Interviewer: What is the target?

Designer: An antibiotic biosynthesis monooxygenase from Actinomycetota, possibly just one domain. The site spans helices, strands and a loop, with hydrophobic side chains flanked by arginines.

Interviewer: The target sequence is: MIIVLGEATAAGSTLDELIAASLAHVRRSRTEPGCLSHDVARDPENPNRLLFTERWADRADLERHFEVPASREFVATVRRCCGDQFAIATYATGDD

The starting nanobody is: EVKLVESGGGLVQPGGSLRLSCAASGSLLSINIIGWYRQTPGKQRDLVADIIGFSLTDYGDSVKGRFTISRDNTKNTVYLQMNSLKPEDTAVYYCYGKVSLDNTYWGQGTQVTVSS

Here is the predicted structure of the unmutated complex.
């Protein structure tokens, strides 16, 4: 299983666009093969920051997700809304 | 901690090619976003290219189709192949890496000059 943690911090003027795009992205992603969960929440300590938590069955499913055109469009929206104020971290679970 | 060391900058003629390298002192497998920004004097840094996770490549609009980013995890090195160079590509090129959600590392930069 692959765990993905993400964060994106919008400018104040782009936050609503980022939220809408993020909701569309998580809902679409949940229908993809190998997506076990995909969620977004607001950071209560920074209201312009969104936090993402994802679980994928394996690395191949996650890599395929990144190649979906709608996923690429979402990354472009994140860059437009956030500039360089975003990050992602991926973790493979152990031999479980 | 991660240290990033750029190499391969220099002077090249318009239409020429150059390959930049960024060597990481730690494992690239611990770096979740790695890539290149560039900066011209008096301007903000612009995305050139990066790799998100292990395979998602992204490019700035002005370099799409001309530049290719790649990584070699066995050498802990990221490469930027720059083809069809234009005078507008003249800048200081900075390697950067995001190791965790809050930790970003930058190299010292390497000058690329495209001039006849």
């Amino acid at each position: 299983m692959i765990i993905v943690l993400g964060e994106a911090t919008a400018a104040g003027s782009t936050l609503d666009e980022l939220i809408a795009a993020s909701l569309a992205h998580v809902r679409r992603s949940r229908t993809e093969p190998g997506c076990l969960s995909h969620d977004v929440a607001r950071d209560p300590e920074n209201p312009n920051r969104l936090l993402f938590t994802e679980r994928w069955a394996d690395r191949a499913d996650l890599e395929r997700h990144f190649e979906v055109p709608a996923s690429r469009e979402f990354v472009a929206t994140v860059r437009r809304c956030c500039g360089d104020q975003f990050a992602i971290a991926t973790y493979a679970t152990g031999d479980d | 901690e991660v240290k990033l060391v750029e190499s391969g900058g220099g002077l090249v003629q318009p239409g020429g090619s150059l390959r930049l390298s960024c060597a990481a002192s730690g494992s690239l497998l611990s770096i979740n976003i790695i890539g290149w920004y560039r900066q011209t004097p008096g301007k903000q840094r612009d995305l050139v290219a990066d790799i998100i996770g292990f395979s998602l490549t992204d490019y700035g609009d002005s370099v799409k189709g001309r530049f290719t980013i790649s990584r070699d995890n066995t050498k802990n090195t990221v490469y930027l192949q720059m083809n069809s160079l234009k005078p507008e590509d003249t800048a200081v090129y900075y390697c950067y890496g995001k190791v965790s959600l809050d930790n970003t590392y930058w190299g010292q930069g390497t000058q690329v000059t495209v001039s006849s």

How should I read your answers?

Designer: All structures and binding effects here are computed, not measured. Numbering is sequential along each chain. Binder residues go by position, while names like F66 belong to the target. Each step is compared with the baseline, the best design so far.

Interviewer: Take G to W at position 53, L to I at 56 and K to L at 98.

Designer: The glycine grazes I88, the leucine contacts F66 and R72, and the lysine hydrogen-bonds to the D84 and F86 backbone. The step is predicted to be deleterious. No reliable pose emerges; tryptophan's bulk or the loss of lysine's bonds could be responsible.

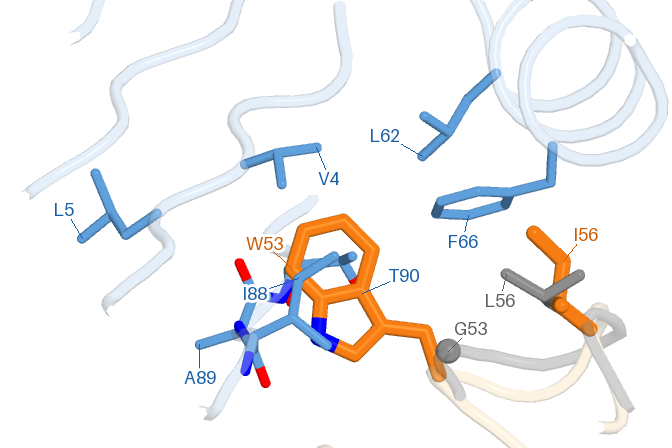
Positions 53 and 56 overlaid on the baseline pose near F66 and I88, with old side chains gray, new ones orange and target residues blue. In every panel, a dashed line is a polar contact in that particular model; the text follows the consensus of the predictions, so the two can differ.

Interviewer: What about L to I at 56 with L to V at 101?

Designer: These leucines touch F66 and R72, and E7, respectively. The pair is predicted to be beneficial and becomes the baseline. The pose shifts: isoleucine meets F66 and V75, while valine adds Q85 and F86. These branched side chains may fit more snugly.

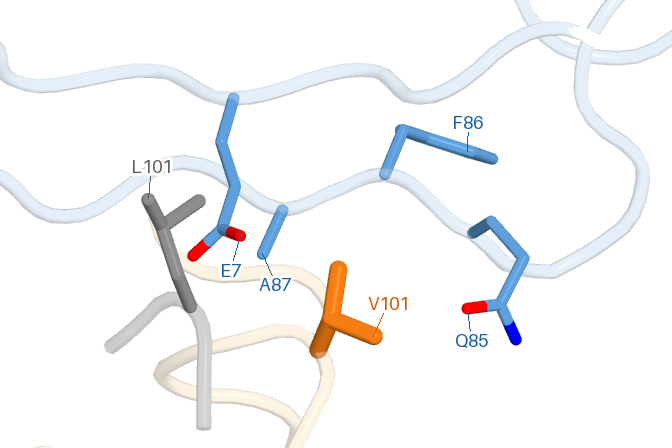
L to V at 101 near E7, Q85 and F86, with the old binder overlaid on the new pose.

Interviewer: And G to L at 53, I to F at 56 and T to V at 104?

Designer: Only the isoleucine has steady contacts, with F66 and V75. This combination is predicted to be beneficial, and all three carry forward. Leucine reaches F66, I88 and T90, phenylalanine adds R72, and 104 stays clear. The two larger CDR2 residues probably bury more hydrophobic surface.

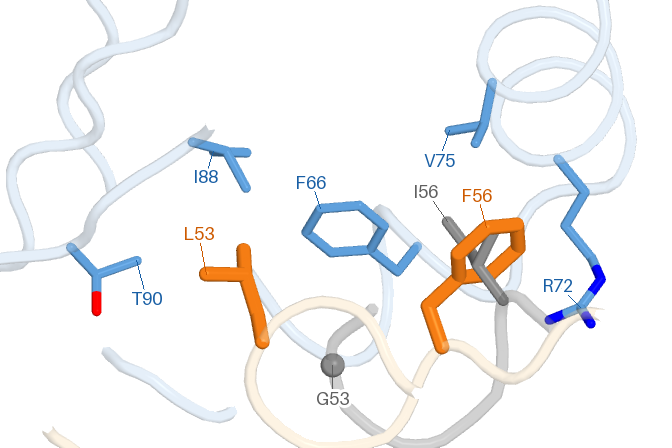
G to L at 53 and I to F at 56, among F66, V75 and I88.

Interviewer: T to K at 57?

Designer: Its backbone hydrogen-bonds to R72. The change is predicted to be neutral, so the baseline stands. Lysine only brushes R72, suggesting that bond matters little.

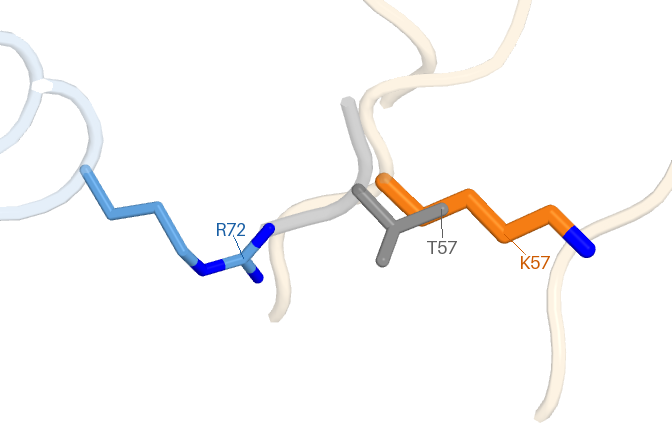
T to K at 57 beside R72.

Interviewer: Suppose T to K at 57 joins S to T at 100 and N to L at 103.

Designer: Position 57 has that bond, 100 grazes A87, and 103 makes no lasting contact. Together they are predicted to be deleterious. Lysine leaves R72, threonine skims E7 and A87, and leucine stays clear. Positions 53 and 54 lose T90, which may contribute.

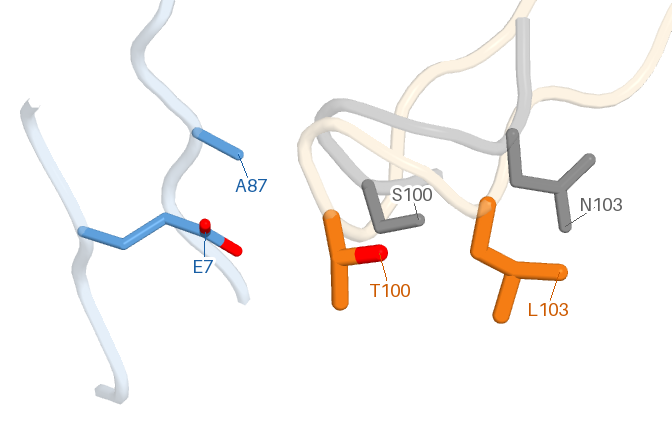
S to T at 100 and N to L at 103, with E7 and A87.

Interviewer: How about N to T at 32, F to Q at 56 and S to D at 100?

Designer: Asparagine bonds to I88's backbone and touches A89, phenylalanine covers F66, R72 and V75, and serine grazes A87. The step is predicted to be strongly deleterious. Threonine preserves its contacts, but glutamine trades packing against F66 for a backbone hydrogen bond, and aspartate approaches E7. Lost hydrophobic burial and charge repulsion are both plausible.

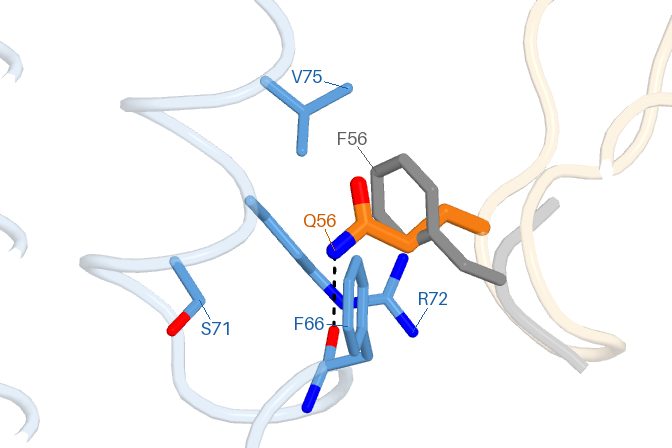
F to Q at 56 near F66, R72 and V75.

Interviewer: L to S at 29 with S to T at 100?

Designer: Position 29 has no steady contact, and 100 brushes A87. These changes are predicted to be deleterious. Serine stays clear and threonine skims E7 and A87. The cost may be indirect, since 32 and 57 lose their hydrogen bonds.

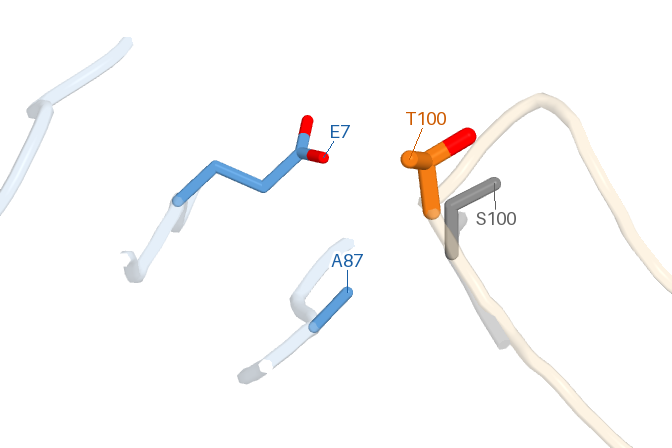
S to T at 100 beside E7 and A87.

Interviewer: What does I to F at 31 do?

Designer: This CDR1 isoleucine has no stable contact in the baseline. Replacing it is predicted to be beneficial, and the change is kept. Phenylalanine makes none either, so contacts don't explain the gain.

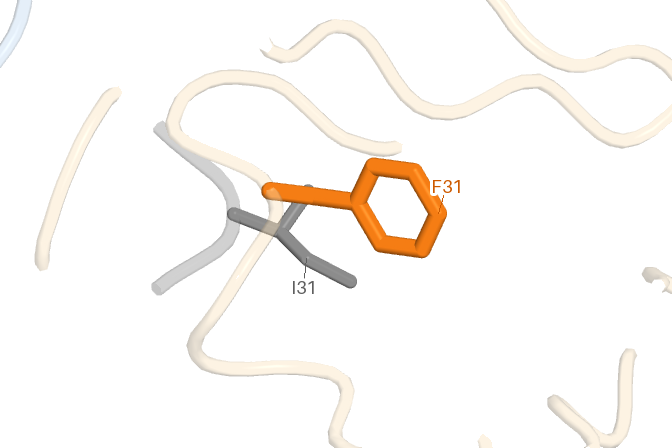
I to F at 31, with no target residue close enough to draw.

Interviewer: Consider I to A at 33, F to V at 56 and S to R at 100.

Designer: Isoleucine rests against F86, phenylalanine against F66, R72 and V75, and serine lightly against A87. The trio is predicted to be strongly deleterious. There is no dependable pose, perhaps because two hydrophobic anchors shrink at once.

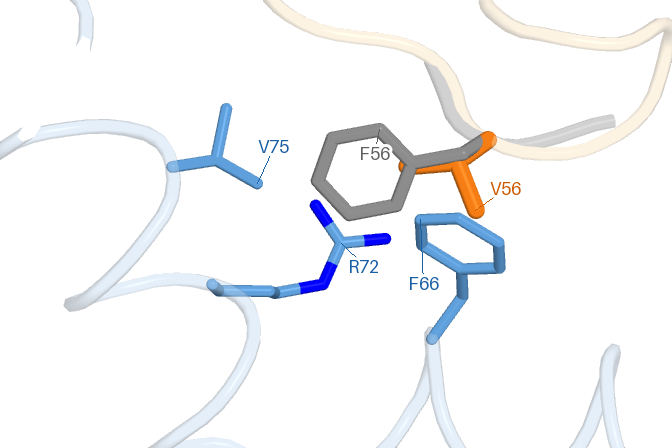
F to V at 56 overlaid on the baseline pose near F66, R72 and V75.

Interviewer: F to L at 56 with T to K at 57?

Designer: The ring spans F66, R72 and V75, and 57 bonds to R72. This pairing is predicted to be deleterious. Leucine misses V75 and lysine only brushes R72. Since lysine alone appeared neutral, leucine is the likelier cause.

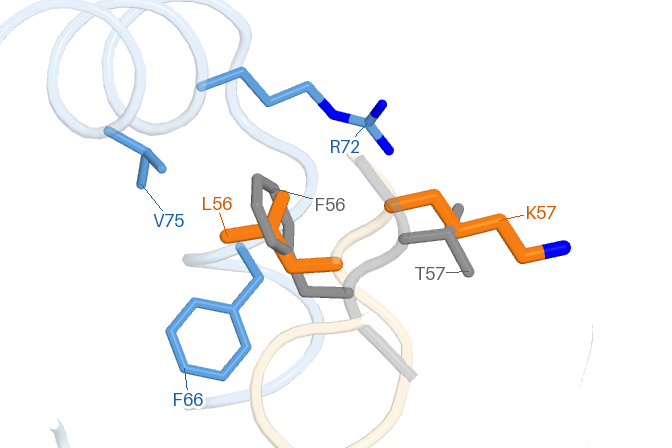
F to L at 56 and T to K at 57, near F66, R72 and V75.

Interviewer: And I to V at 34, L to G at 53 and S to N at 100?

Designer: Position 34 makes no steady contact, 53 lies against F66, I88, A89 and T90, and 100 grazes A87. The set is predicted to be deleterious. Valine stays clear, asparagine skims E7 and A87, and glycine gives up the leucine's contacts, probably leaving a gap.

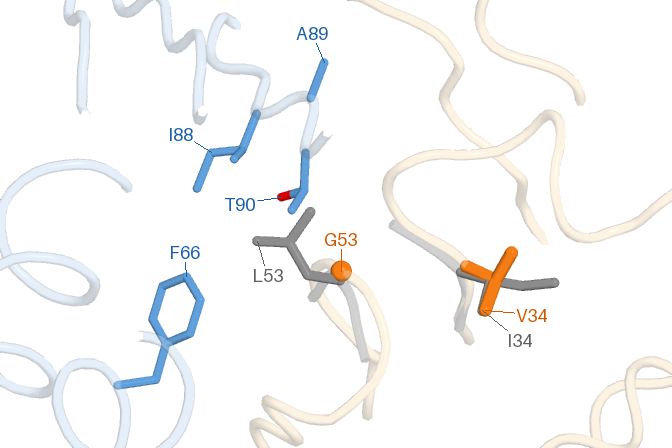
L to G at 53 and I to V at 34, with F66, I88 and T90.

Interviewer: What about T to K at 57 on the current baseline?

Designer: Threonine's backbone still bonds to R72. Again the change is predicted to be neutral and is not kept. Lysine makes only glancing contact there.

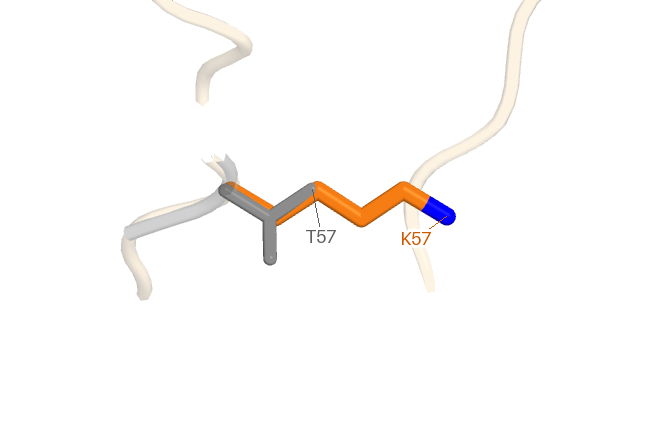
T to K at 57, with no target residue drawn.

Interviewer: Now I to V at 34, T to K at 57 and V to I at 99.

Designer: Only 57 engages the target, through that backbone bond. Combined, they are predicted to be beneficial, giving a new baseline. Lysine retains the bond, and the others still make no steady contact. Packing within the nanobody might improve, but the interface offers no explanation.

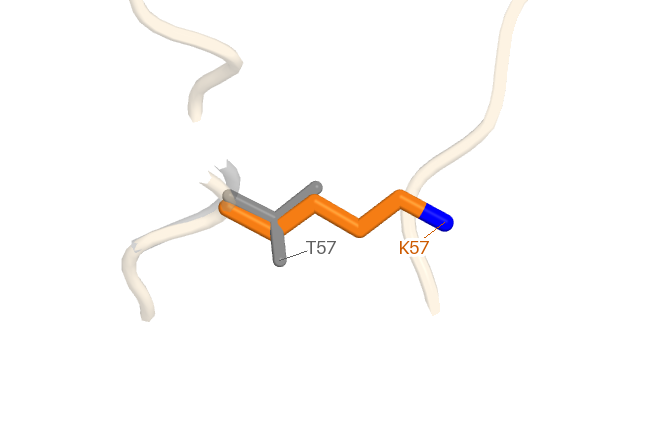
T to K at 57, shown without target residues.

Interviewer: L to Y at 53?

Designer: Leucine sits among F66, I88, A89 and T90. This single change is predicted to be strongly deleterious. Tyrosine keeps only F66 and T90, and neighboring 54 loses L62 and E63. The ring seems too bulky for this space.

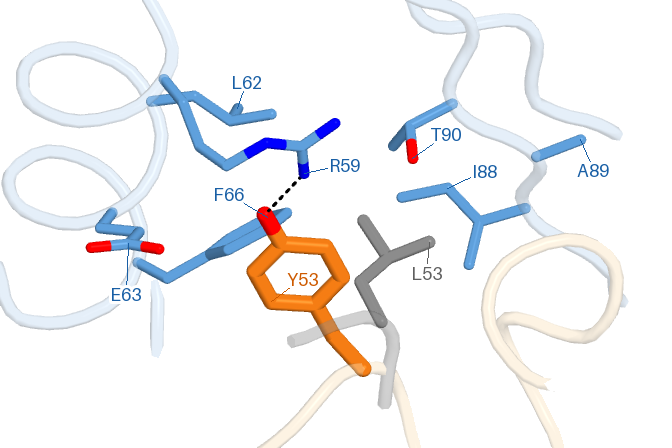
L to Y at 53 near F66, I88, A89 and T90.

Interviewer: D to E at 50 with I to Y at 52?

Designer: Aspartate forms a salt bridge with R79, and isoleucine grazes V75, R79 and I88. The two are predicted to be strongly deleterious. The bridge survives and tyrosine contacts V75 and F86, but 32 loses its bond to I88. The added bulk may disturb the fit.

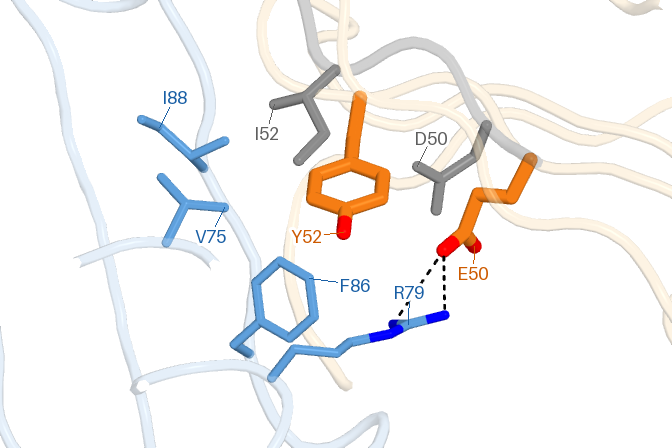
I to Y at 52 and D to E at 50, near V75, R79 and F86.

Interviewer: Take N to S at 32, L to F at 53 and S to F at 100.

Designer: Asparagine bonds to I88's backbone, leucine lies between F66 and the I88 strand, and serine brushes A87. This step is predicted to be strongly deleterious. The pose moves: 32 loses its bond, 53 gains V75 and F86 but leaves A89 and T90, and 100 meets A89. A ring may again crowd position 53.

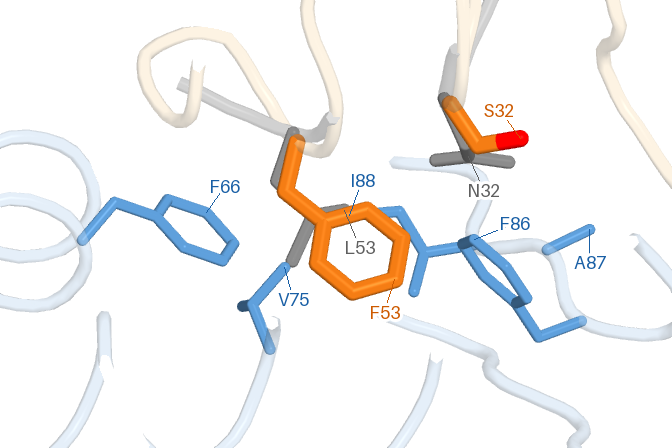
L to F at 53 and N to S at 32 near F66 and I88, with the old binder overlaid on the new pose.

Interviewer: V to R at 101?

Designer: This CDR3 valine touches E7, Q85 and F86. Arginine is predicted to be deleterious. It forms a salt bridge with E7 but leaves Q85 and F86 and approaches the positive R49, which probably outweighs the bridge.

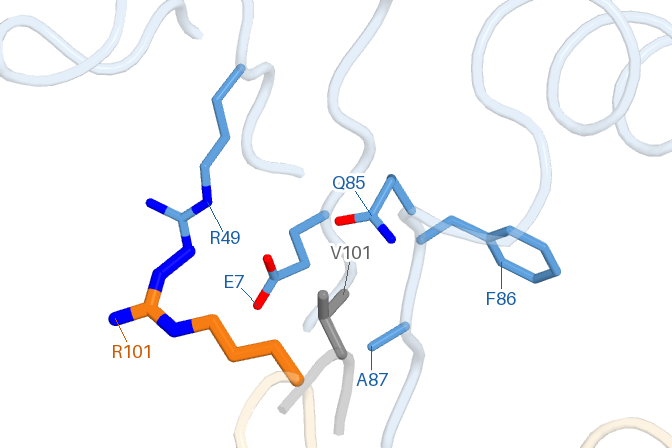
V to R at 101 near E7, R49 and F86.

Interviewer: How about F to Q at 54, F to L at 56 and S to M at 100?

Designer: Position 54 covers R59, L62 and E63, 56 covers F66, R72 and V75, and 100 grazes A87. The combination is predicted to be deleterious. Glutamine disengages and leucine keeps only V75. Methionine's contacts with E7 and A87 apparently cannot replace two rings.

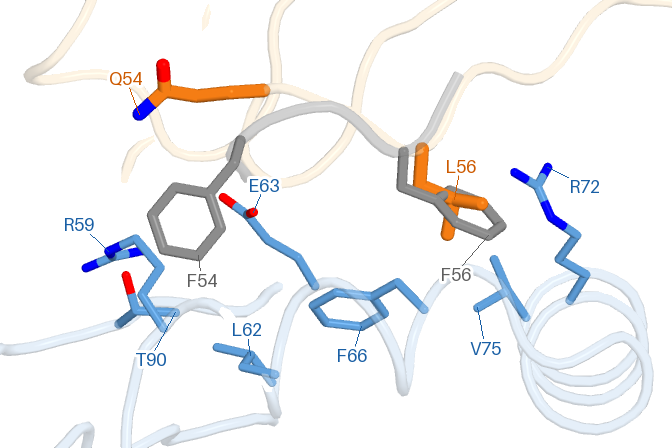
F to Q at 54 and F to L at 56, near R59, L62, F66 and V75.

Interviewer: And F to L at 56 alone?

Designer: The ring bridges F66, R72 and V75. On its own, the change is predicted to be deleterious. Leucine misses V75, and 57 loses its bond to R72, suggesting that phenylalanine's breadth matters.

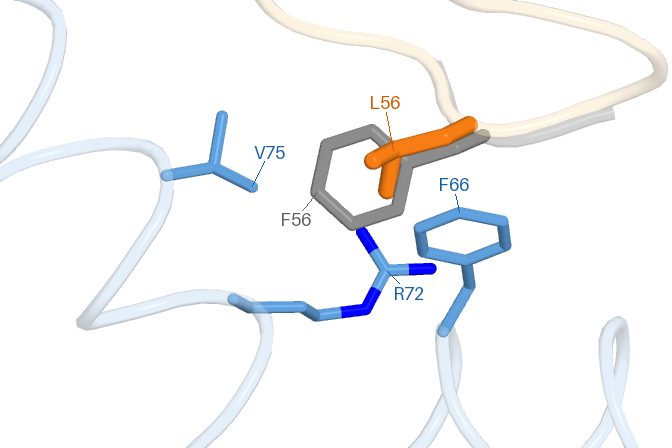
F to L at 56 beside F66, R72 and V75.

Interviewer: Which design comes out best?

Designer: The baseline formed by the changes at 34, 57 and 99, predicted to be far better than the start, with a confidently modelled interface. Its sequence is: EVKLVESGGGLVQPGGSLRLSCAASGSLLSFNIVGWYRQTPGKQRDLVADIILFSFKDYGDSVKGRFTISRDNTKNTVYLQMNSLKPEDTAVYYCYGKISVDNVYWGQGTQVTVSS

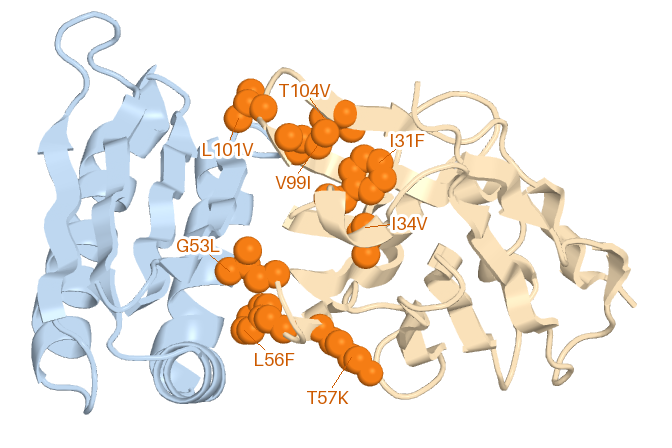
The final complex, target pale blue and binder pale orange, with changed side chains as orange spheres.

Interviewer: What does this target want from a binder?

Designer: The predictions favor a hydrophobic CDR2: leucine at 53 between F66 and the I88 strand, and phenylalanine at 56 across F66, R72 and V75. Valine at 101 suits the surface by F86. Single changes support those three choices.

With less direct evidence, they favor phenylalanine at 54 against R59 and L62, isoleucine at 33 against F86, aspartates at 50 and 58 for R79, and asparagine at 32 and lysine at 98 to hydrogen-bond with the target's backbone. They disfavor rings at 53, smaller or polar residues at 56, and arginine at 101 near R49.